The target is a serine/threonine protein kinase from Streptomyces, and the sequence used here may be only one domain of it. Its binding site poses a mixed chemical problem. A greasy patch of aliphatic and aromatic side chains lies beside loops and strands rich in acidic residues, with several arginines scattered among them. A binder has to fill the greasy part with well-sized nonpolar groups, answer the acids with positive charge, and keep its own charges from meeting their like. The structures and the outcomes below are all computed, not measured, and each prediction is judged at the interface between the two chains.

Target sequence: MNDGQIDYTPDGGAHRIRISVDPAPDFDHPYLHMENMEQQLSERLPGYQRIGLEKNTFRDRPGSLWEFTWIETKDHAGPRHGIDQMYYGGPGGPEYALYLTAPQEGWAASREKFDIMLRSWRAPGPQN

Starting binder, 63 residues: DERKRVRRKIIVKVRLARMFIGDDDEDKKELRENTKKLYEYFDKGDYEGVEEVIEYLYDVFIQ

The predicted pose of the binder on its target:
Amino acid sequence: MNDGQIDYTPDGGAHRIRISVDPAPDFDHPYLHMENMEQQLSERLPGYQRIGLEKNTFRDRPGSLWEFTWIETKDHAGPRHGIDQMYYGGPGGPEYALYLTAPQEGWAASREKFDIMLRSWRAPGPQN
Amino acid sequence: DERKRVRRKIIVKVRLARMFIGDDDEDKKELRENTKKLYEYFDKGDYEGVEEVIEYLYDVFIQ
């Protein structure tokens, strides 16, 4: 197994779609996990602003959707926009995160591509 | 309890580092290796070691 994260980067990383797997999640709900992530980010990321953080259902499983903006100062510096869909794959199963980070400029087009990916992506093989 | 809190902290920090890491394969390898080190320290109960690696990951991979 690789590092549990896969990248789709059409332009050298300025636009990044990532799929990340935690095989042993420890939060009661992805929403609580995201709240803790936001608490850490709001202390560190310049210009951090929440657009949304909400529970949802994804693949008929508990999920949470987090959208935010910040000012990147390192790689691909400037105003950036992120959106992250996390969900649990099942009892005793992994936590998946599917997310996009991209420049704020042109976000609508980036978001459209992310939405297409969310509709089509499926986790590898079912667990028995 | 303290063990559960530390484990949740590792999970959060690793997820954030994964989110913000760049595209360099050497950086990705380094994150993978440090993630493994975090869990090795955690399994031993060496929470000082966990904190040292967490601070390193934040300094390197998150602004």

Most of the starting binder's contacts come from its first helix. Near the start of that helix, Lys4, Arg7 and Arg8 gather around the target's Asp26. Val12, Leu16 and Phe20 line the greasy patch formed by the target's Phe27, Met37, Leu41, Leu45, Phe68 and Trp70. Arg15 and Arg18 reach polar groups on the target's strands. Beyond the helix, Asp23 pairs with the target's Arg16 and Arg18, Lys28 with its Asp7, and Tyr58 on the third helix meets its Gln40 and Arg44.

The first step is Asp23Tyr, in the loop after the first helix, and it is predicted to weaken binding. Asp23 forms salt bridges with the target's Arg16 and Arg18 and hydrogen-bonds to the backbone of Gly13, although it also sits near the acidic Asp7. Tyr23 rests against Asp7, Thr9, Gly13 and Arg16 instead. The likely cost is the lost charge pairing, which an uncharged ring cannot replace. The starting design remains the running best.

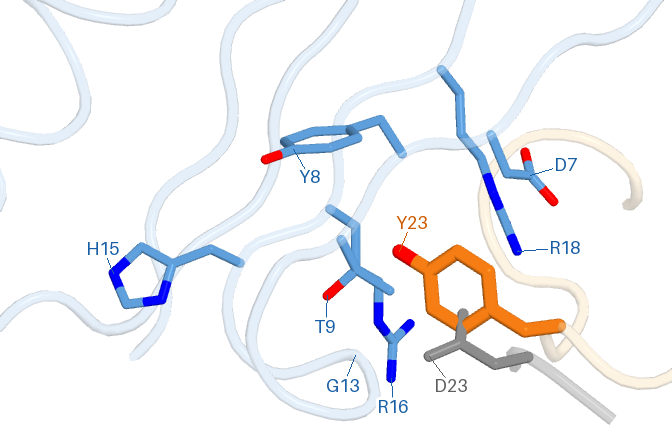
Asp23Tyr in close-up, with the old side chain in gray, the new one in orange and target residues including Asp7, Gly13, Arg16 and Arg18 in blue. Throughout, dashed lines are the polar contacts of just the one model drawn; the discussion ignores those that don't recur across predictions.

Arg8Gln, on the first helix, comes next, and it is predicted to strengthen binding. Gln8 keeps what Arg8 had: a hydrogen bond to the backbone of the target's Asp26 and contact with Asp26 and Phe27. Elsewhere, Lys4 gains a hydrogen bond to the Asp26 backbone, while Arg15 trades its salt bridge with Glu95 for one with Asp84 and gives up its hydrogen bonds to Ser20. The contacts suggest that a neutral polar group is enough at this spot, but they don't fully explain the gain. Gln8 is carried forward.

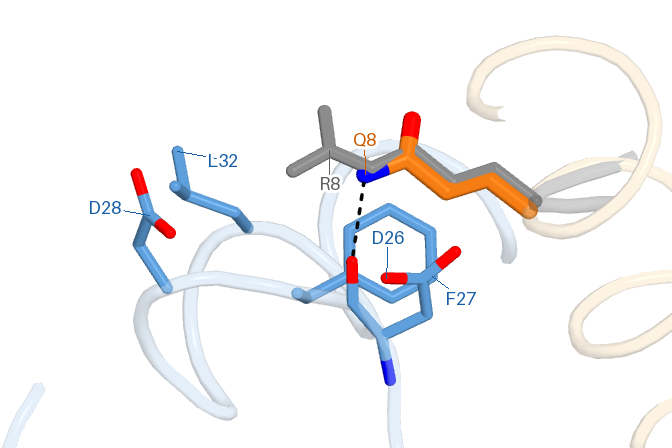
Arg8Gln beside the target's Asp26, Phe27, Asp28 and Leu32.

With Val12Leu, one helical turn further on, the prediction is weaker binding. Val12 touches the target's Phe27, Asn36 and Met37; Leu12 keeps the last two but loses Phe27, and neighboring Ile11 loses its contact with His33. The larger side chain probably fits this space less well. Val12 stays.

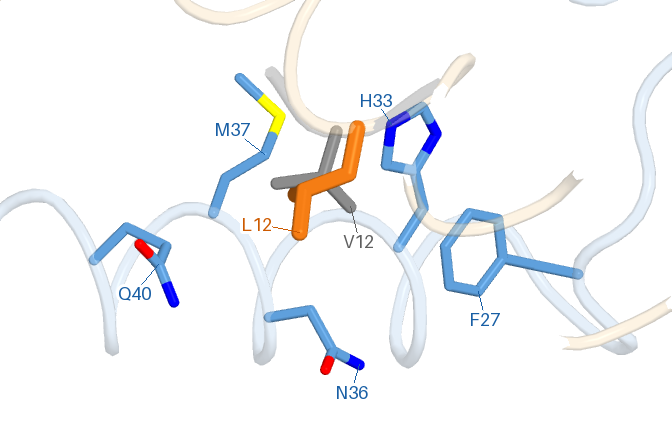
Val12Leu against the target's Phe27, His33, Asn36, Met37 and Gln40.

The double change Arg7Leu+Lys28Leu is predicted to weaken binding severely. Arg7 forms a salt bridge with the target's Asp26 and hydrogen-bonds to the backbone of Ala24, and Lys28 forms a salt bridge with Asp7. Neither leucine holds a lasting contact, the binder shifts in its predicted pose, and Lys4 loses its bonds to Asp26 as well. Removing two positive charges beside acidic residues is a plausible cause, but the pair can't show which loss matters more. Both original residues are kept.

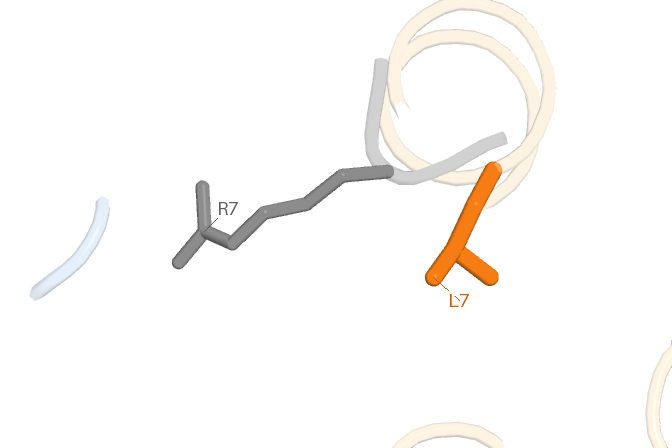
Arg7Leu, with the old binder laid onto the new pose and no target residue close enough to be drawn.

Arg7Glu changes the same first-helix position alone, and binding is predicted to weaken. Glu7 loses every contact Arg7 made with the target's Ala24 and Asp26. Two new contacts appear elsewhere, Met19 with Trp66 and Arg32 in a salt bridge with Asp3, but they don't make up for it. A negative charge next to Asp26 would be expected to repel it. The running best keeps Arg7.

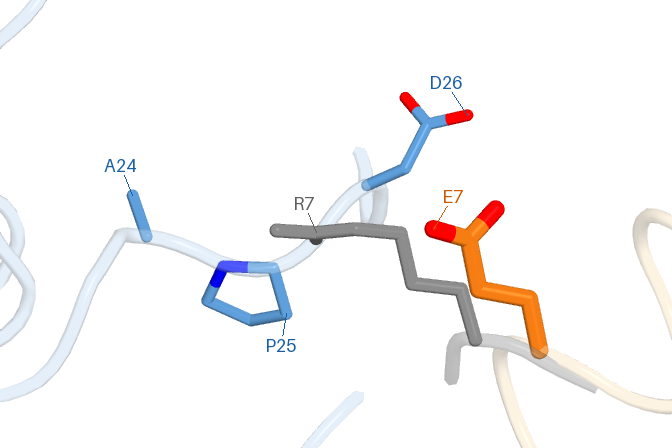
Arg7Glu near the target's Ala24, Pro25 and Asp26.

In the middle of the first helix, Arg15Trp is predicted to weaken binding by a large margin. In the running best, Arg15 lies against the target's His33 and Met37 and forms a salt bridge with Asp84. For the tryptophan variant the prediction doesn't settle on a trustworthy arrangement, so its new contacts can't be read. A bulky ring that can't pair with Asp84 seems a poor substitute here. Arg15 stays.

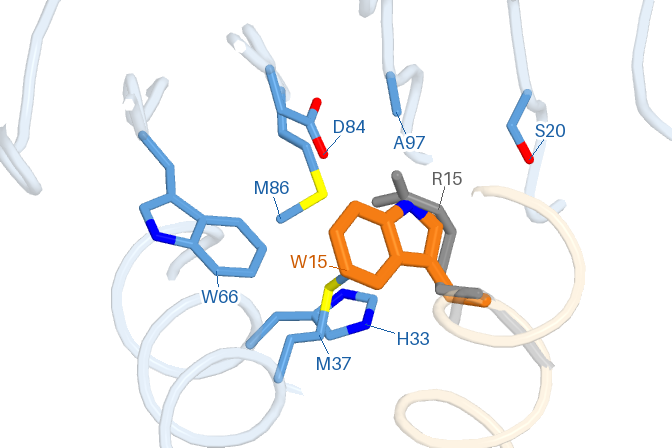
Arg15Trp laid onto the earlier design's pose, with target residues including His33, Met37, Trp66 and Asp84.

Arg7Gln+Leu16Val, both on the first helix, is also predicted to weaken binding greatly. Gln7 keeps only a faint contact with the target's Asp26. Val16 still reaches Met37 and Leu41 but not Gln40. Arg15 swings from Asp84 back to Glu95 and Ser20. Lost charge at one position and lost bulk at the other could both contribute, and this step can't separate them. Neither change is kept.

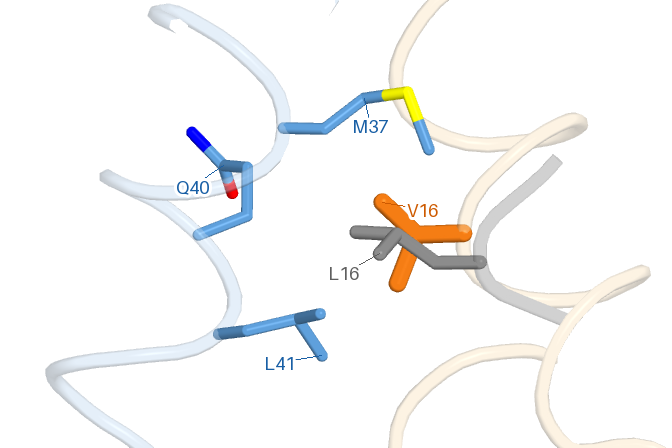
Leu16Val facing the target's Met37, Gln40 and Leu41.

Lys4His+Lys28His, one change on each of the first two helices, is predicted to weaken binding. His4 has only slight contact with the target's Asp26, where Lys4 had a salt bridge and a hydrogen bond to the backbone. His28 leaves Asp7 and rests on Asn2. Histidine is shorter than lysine and often uncharged, which may explain the lost pairings, though the blame can't be divided between the two. The lysines remain.

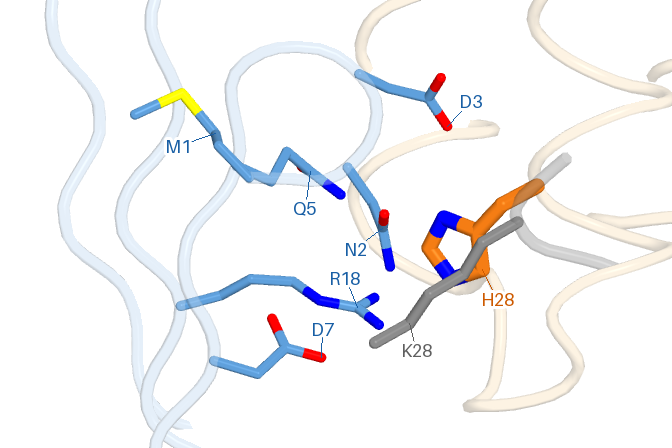
Lys28His among the target's Met1, Asn2, Asp3, Gln5, Asp7 and Arg18.

Asp25Arg, at the start of the second helix, is predicted to leave binding about unchanged. Neither the aspartate nor the arginine holds a steady contact with the target, so even a full reversal of charge has little to act on. The running best keeps Asp25.

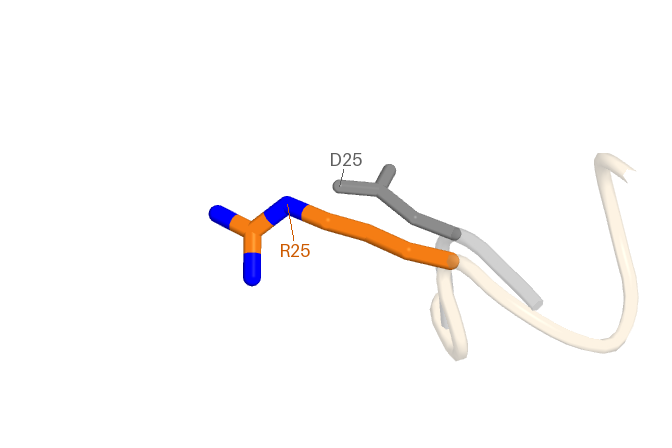
Asp25Arg, where no target residue is close enough to be drawn.

Lys4Arg+Tyr58Met joins a change on the first helix to one on the third, and it is predicted to strengthen binding. Arg4 keeps the hydrogen bond to the backbone of the target's Asp26 and the salt bridge with that residue, and adds a salt bridge with Asp28. Met58 gives up Tyr58's hydrogen bonds with Gln40 and Arg44 but still lies against Arg44. The added charge pairing may help, yet the two changes came together and neither can claim the gain. Both are carried forward with Gln8.

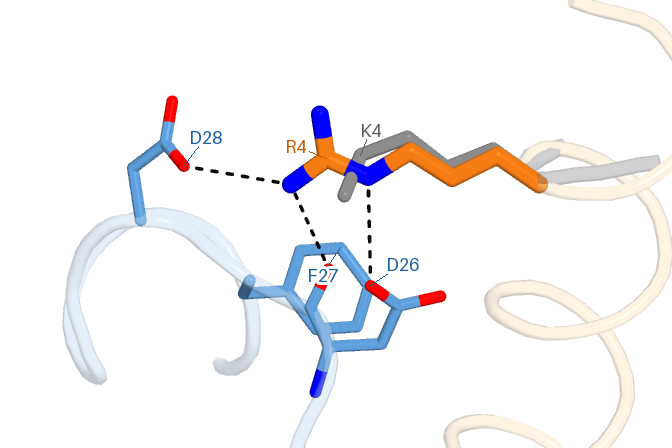
Lys4Arg beside the target's Asp26, Phe27 and Asp28.

On this new running best, Ile11Gln+Ile62Val, in the first helix and near the end of the chain, is predicted to make little difference. Ile11 touches the target's Asp26 and His33. Gln11 instead hydrogen-bonds to Asp22 and to the backbones of Ala24 and Asp26. Val62 has a looser hold on the area around Arg44 than Ile62 did. Polar bonds gained and nonpolar contact lost may roughly cancel. Both isoleucines stay.

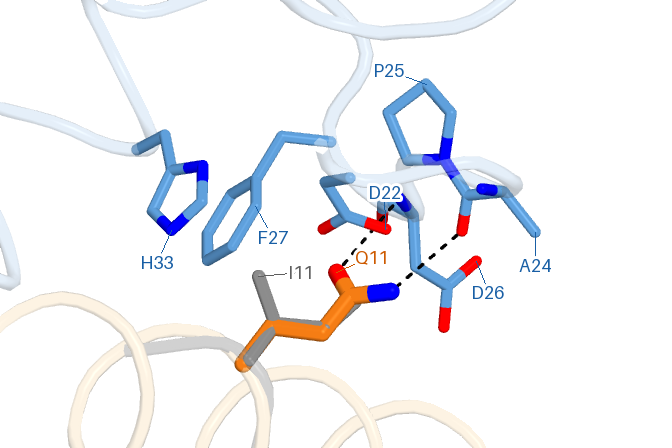
Ile11Gln near target residues including Asp22, Ala24, Asp26 and His33.

Gln8Phe returns to a position already changed once, and the predicted loss of binding is large. Gln8 hydrogen-bonds to the backbone of the target's Asp26 and touches Phe27. With phenylalanine, the model gives no arrangement that can be trusted, so no new contacts can be described. The ring can't make that hydrogen bond, which is a likely part of the problem. Gln8 stays.

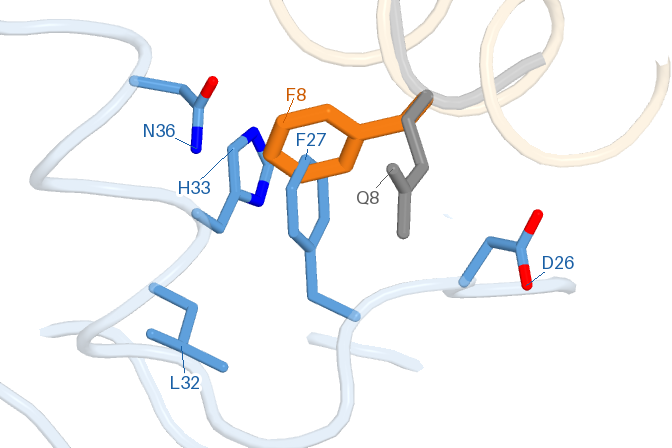
Gln8Phe laid onto the earlier design's pose, near the target's Asp26, Phe27, Leu32, His33 and Asn36.

Arg4His+Arg7Glu, both on the first helix, is predicted to weaken binding. His4 keeps a hydrogen bond to the target's Asp26 but loses the salt bridges with Asp26 and Asp28. Glu7 now sits close to Asp26, like charge against like. That repulsion agrees with the earlier result for Glu7 alone, although this step doesn't separate the two changes. Both arginines remain.

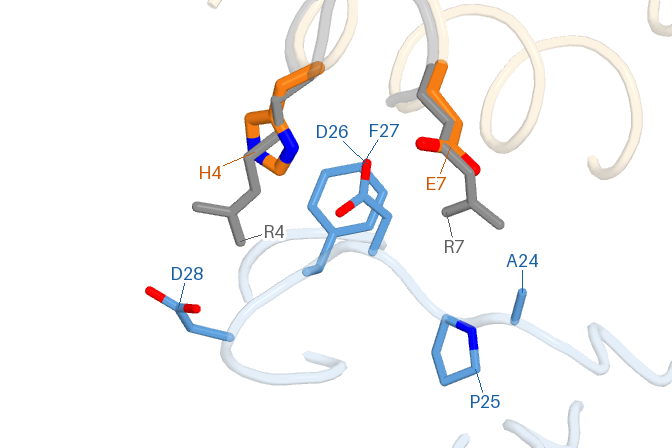
Arg4His and Arg7Glu around the target's Ala24, Pro25, Asp26, Phe27 and Asp28.

Ile21Val, in the loop just after the first helix, is predicted to leave binding essentially where it was. The residue's listed contact is a hydrogen bond from its own backbone to the target's Arg18, and valine keeps it. A small trim to the side chain would not be expected to disturb a backbone bond. Ile21 is retained.

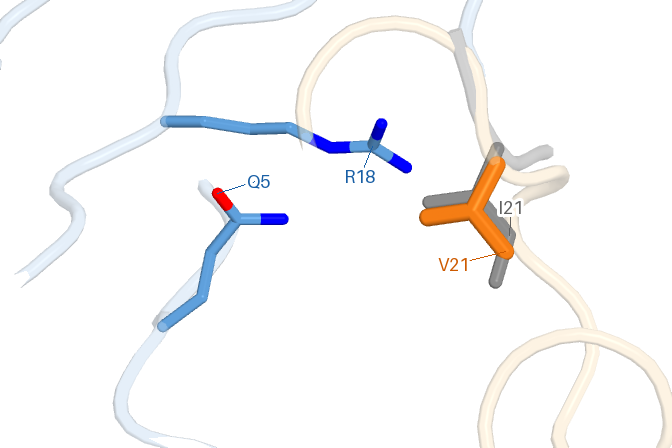
Ile21Val near the target's Gln5 and Arg18.

For Leu16Phe, on the greasy face of the first helix, weaker binding is predicted. Leu16 touches the target's Met37, Gln40 and Leu41. Phe16 keeps Leu41 and picks up Arg44 but loses the other two. The ring is probably too large for the space leucine fills. Leu16 stays.

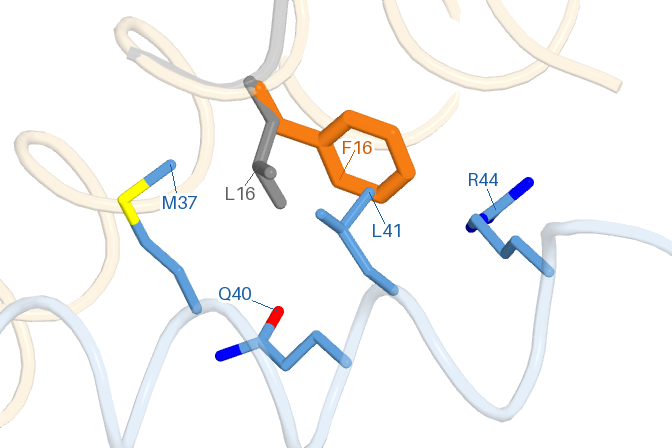
Leu16Phe against the target's Met37, Gln40, Leu41 and Arg44.

Phe20Val, at the end of the same helix, is predicted to cause a large loss of binding. Phe20 sits against the target's Leu41, Leu45 and Trp70; Val20 has only light contact with Arg18 and Leu41, and Met58 loses its hold on Arg44. The smaller side chain likely leaves much of the greasy patch unfilled. The running best keeps Phe20.

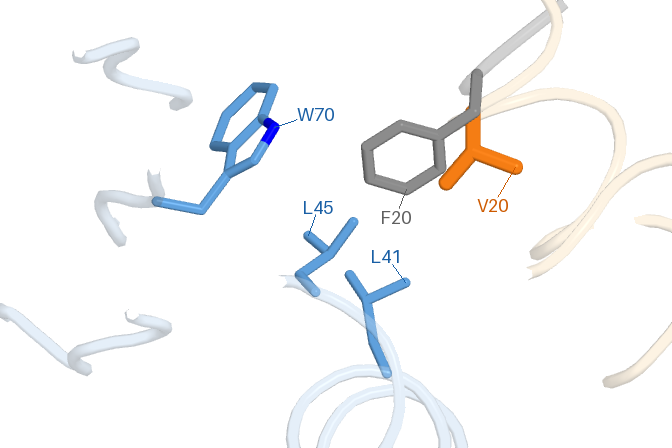
Phe20Val facing the target's Leu41, Leu45 and Trp70.

Arg4His is now tried by itself, and predicted binding stays about the same. As before, His4 swaps the salt bridges with the target's Asp26 and Asp28 for a hydrogen bond to Asp26. Gln63 gains contact with Leu45 and Pro46, which may offset part of the loss. Arg4 is kept.

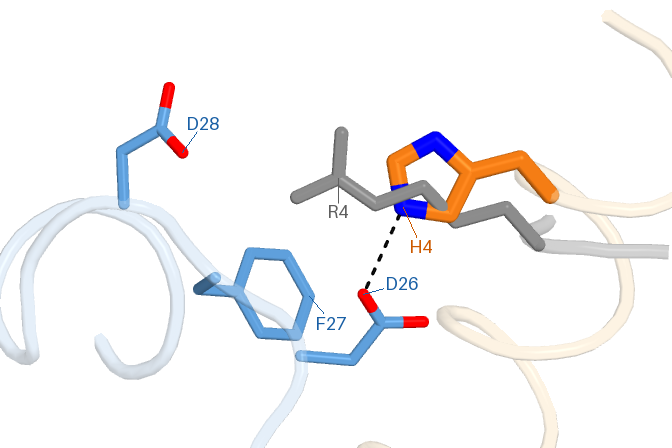
Arg4His beside the target's Asp26, Phe27 and Asp28.

Arg7Lys also leaves predicted binding nearly unchanged. Lys7 keeps the hydrogen bond to the backbone of the target's Ala24 and the contact with Asp26, though the salt bridge with Asp26 is no longer seen. Lysine shares arginine's length and positive charge, which probably explains the tolerance. Arg7 remains.

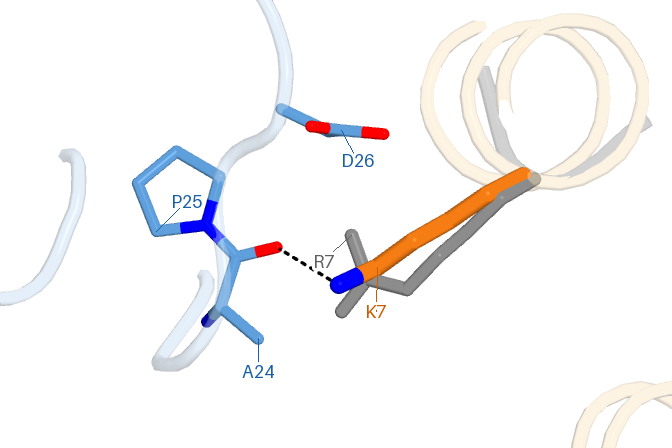
Arg7Lys near the target's Ala24, Pro25 and Asp26.

Arg4Glu reverses the charge at the fourth position, and binding is predicted to weaken. Glu4 loses the bonds to the target's Asp26 and Asp28 and faces Asp26 with like charge. Arg7 loses its hydrogen bond to the Ala24 backbone too. New salt bridges from Arg15 and Arg18 to Asp22, and from Glu55 to Arg44, don't compensate. Repulsion near Asp26 is the likely cause. The change is not kept.

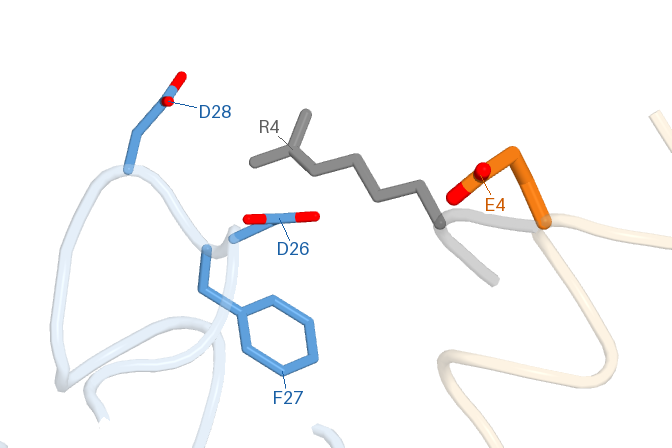
Arg4Glu beside the target's Asp26, Phe27 and Asp28.

The overall best is therefore the starting binder with Arg8Gln, Lys4Arg and Tyr58Met, and it is predicted to bind more strongly than the start.

Final binder: DERRRVRQKIIVKVRLARMFIGDDDEDKKELRENTKKLYEYFDKGDYEGVEEVIEYLMDVFIQ

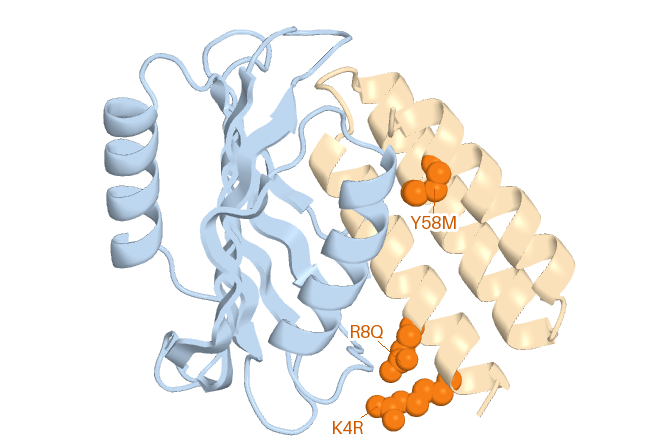
The whole final complex, with the target in pale blue, the binder in pale orange and the side chains that differ from the start as orange spheres.

Taken together, the predictions favor a binder whose first helix carries most of the interface, with a polar, largely positive end and a greasy face. Around the target's Asp26, position 7 favors a long, positive side chain: arginine and lysine do about equally well, and glutamate weakens predicted binding. Leucine and glutamine also fared badly there, but only alongside other changes. Position 4 accepts arginine or histidine in the final setting but not glutamate. Position 8 favors glutamine over arginine, and phenylalanine is best avoided.

Along the greasy face, size matters. Position 12 favors valine over leucine, position 16 favors leucine over phenylalanine, and position 20 needs a large ring such as phenylalanine, since valine leaves too little contact. Between these, position 15 favors arginine, which can pair with the target's Asp84 or Glu95, over tryptophan. In the loop that follows, aspartate at position 23 suits the target's Arg16 better than tyrosine does.

Some positions remain open. Lysine at 28 pairs with the target's Asp7, but it was replaced only together with other residues, so its own weight is unknown. Methionine at 58 arrived with Arg4, so its share of the gain is unknown too. Positions 21 and 25 tolerated the single changes tried, and the paired change at 11 and 62 made little difference. Above all, the predictions advise against placing negative charge near Asp26, and against trading a well-fitted side chain on the greasy face for one of a different size.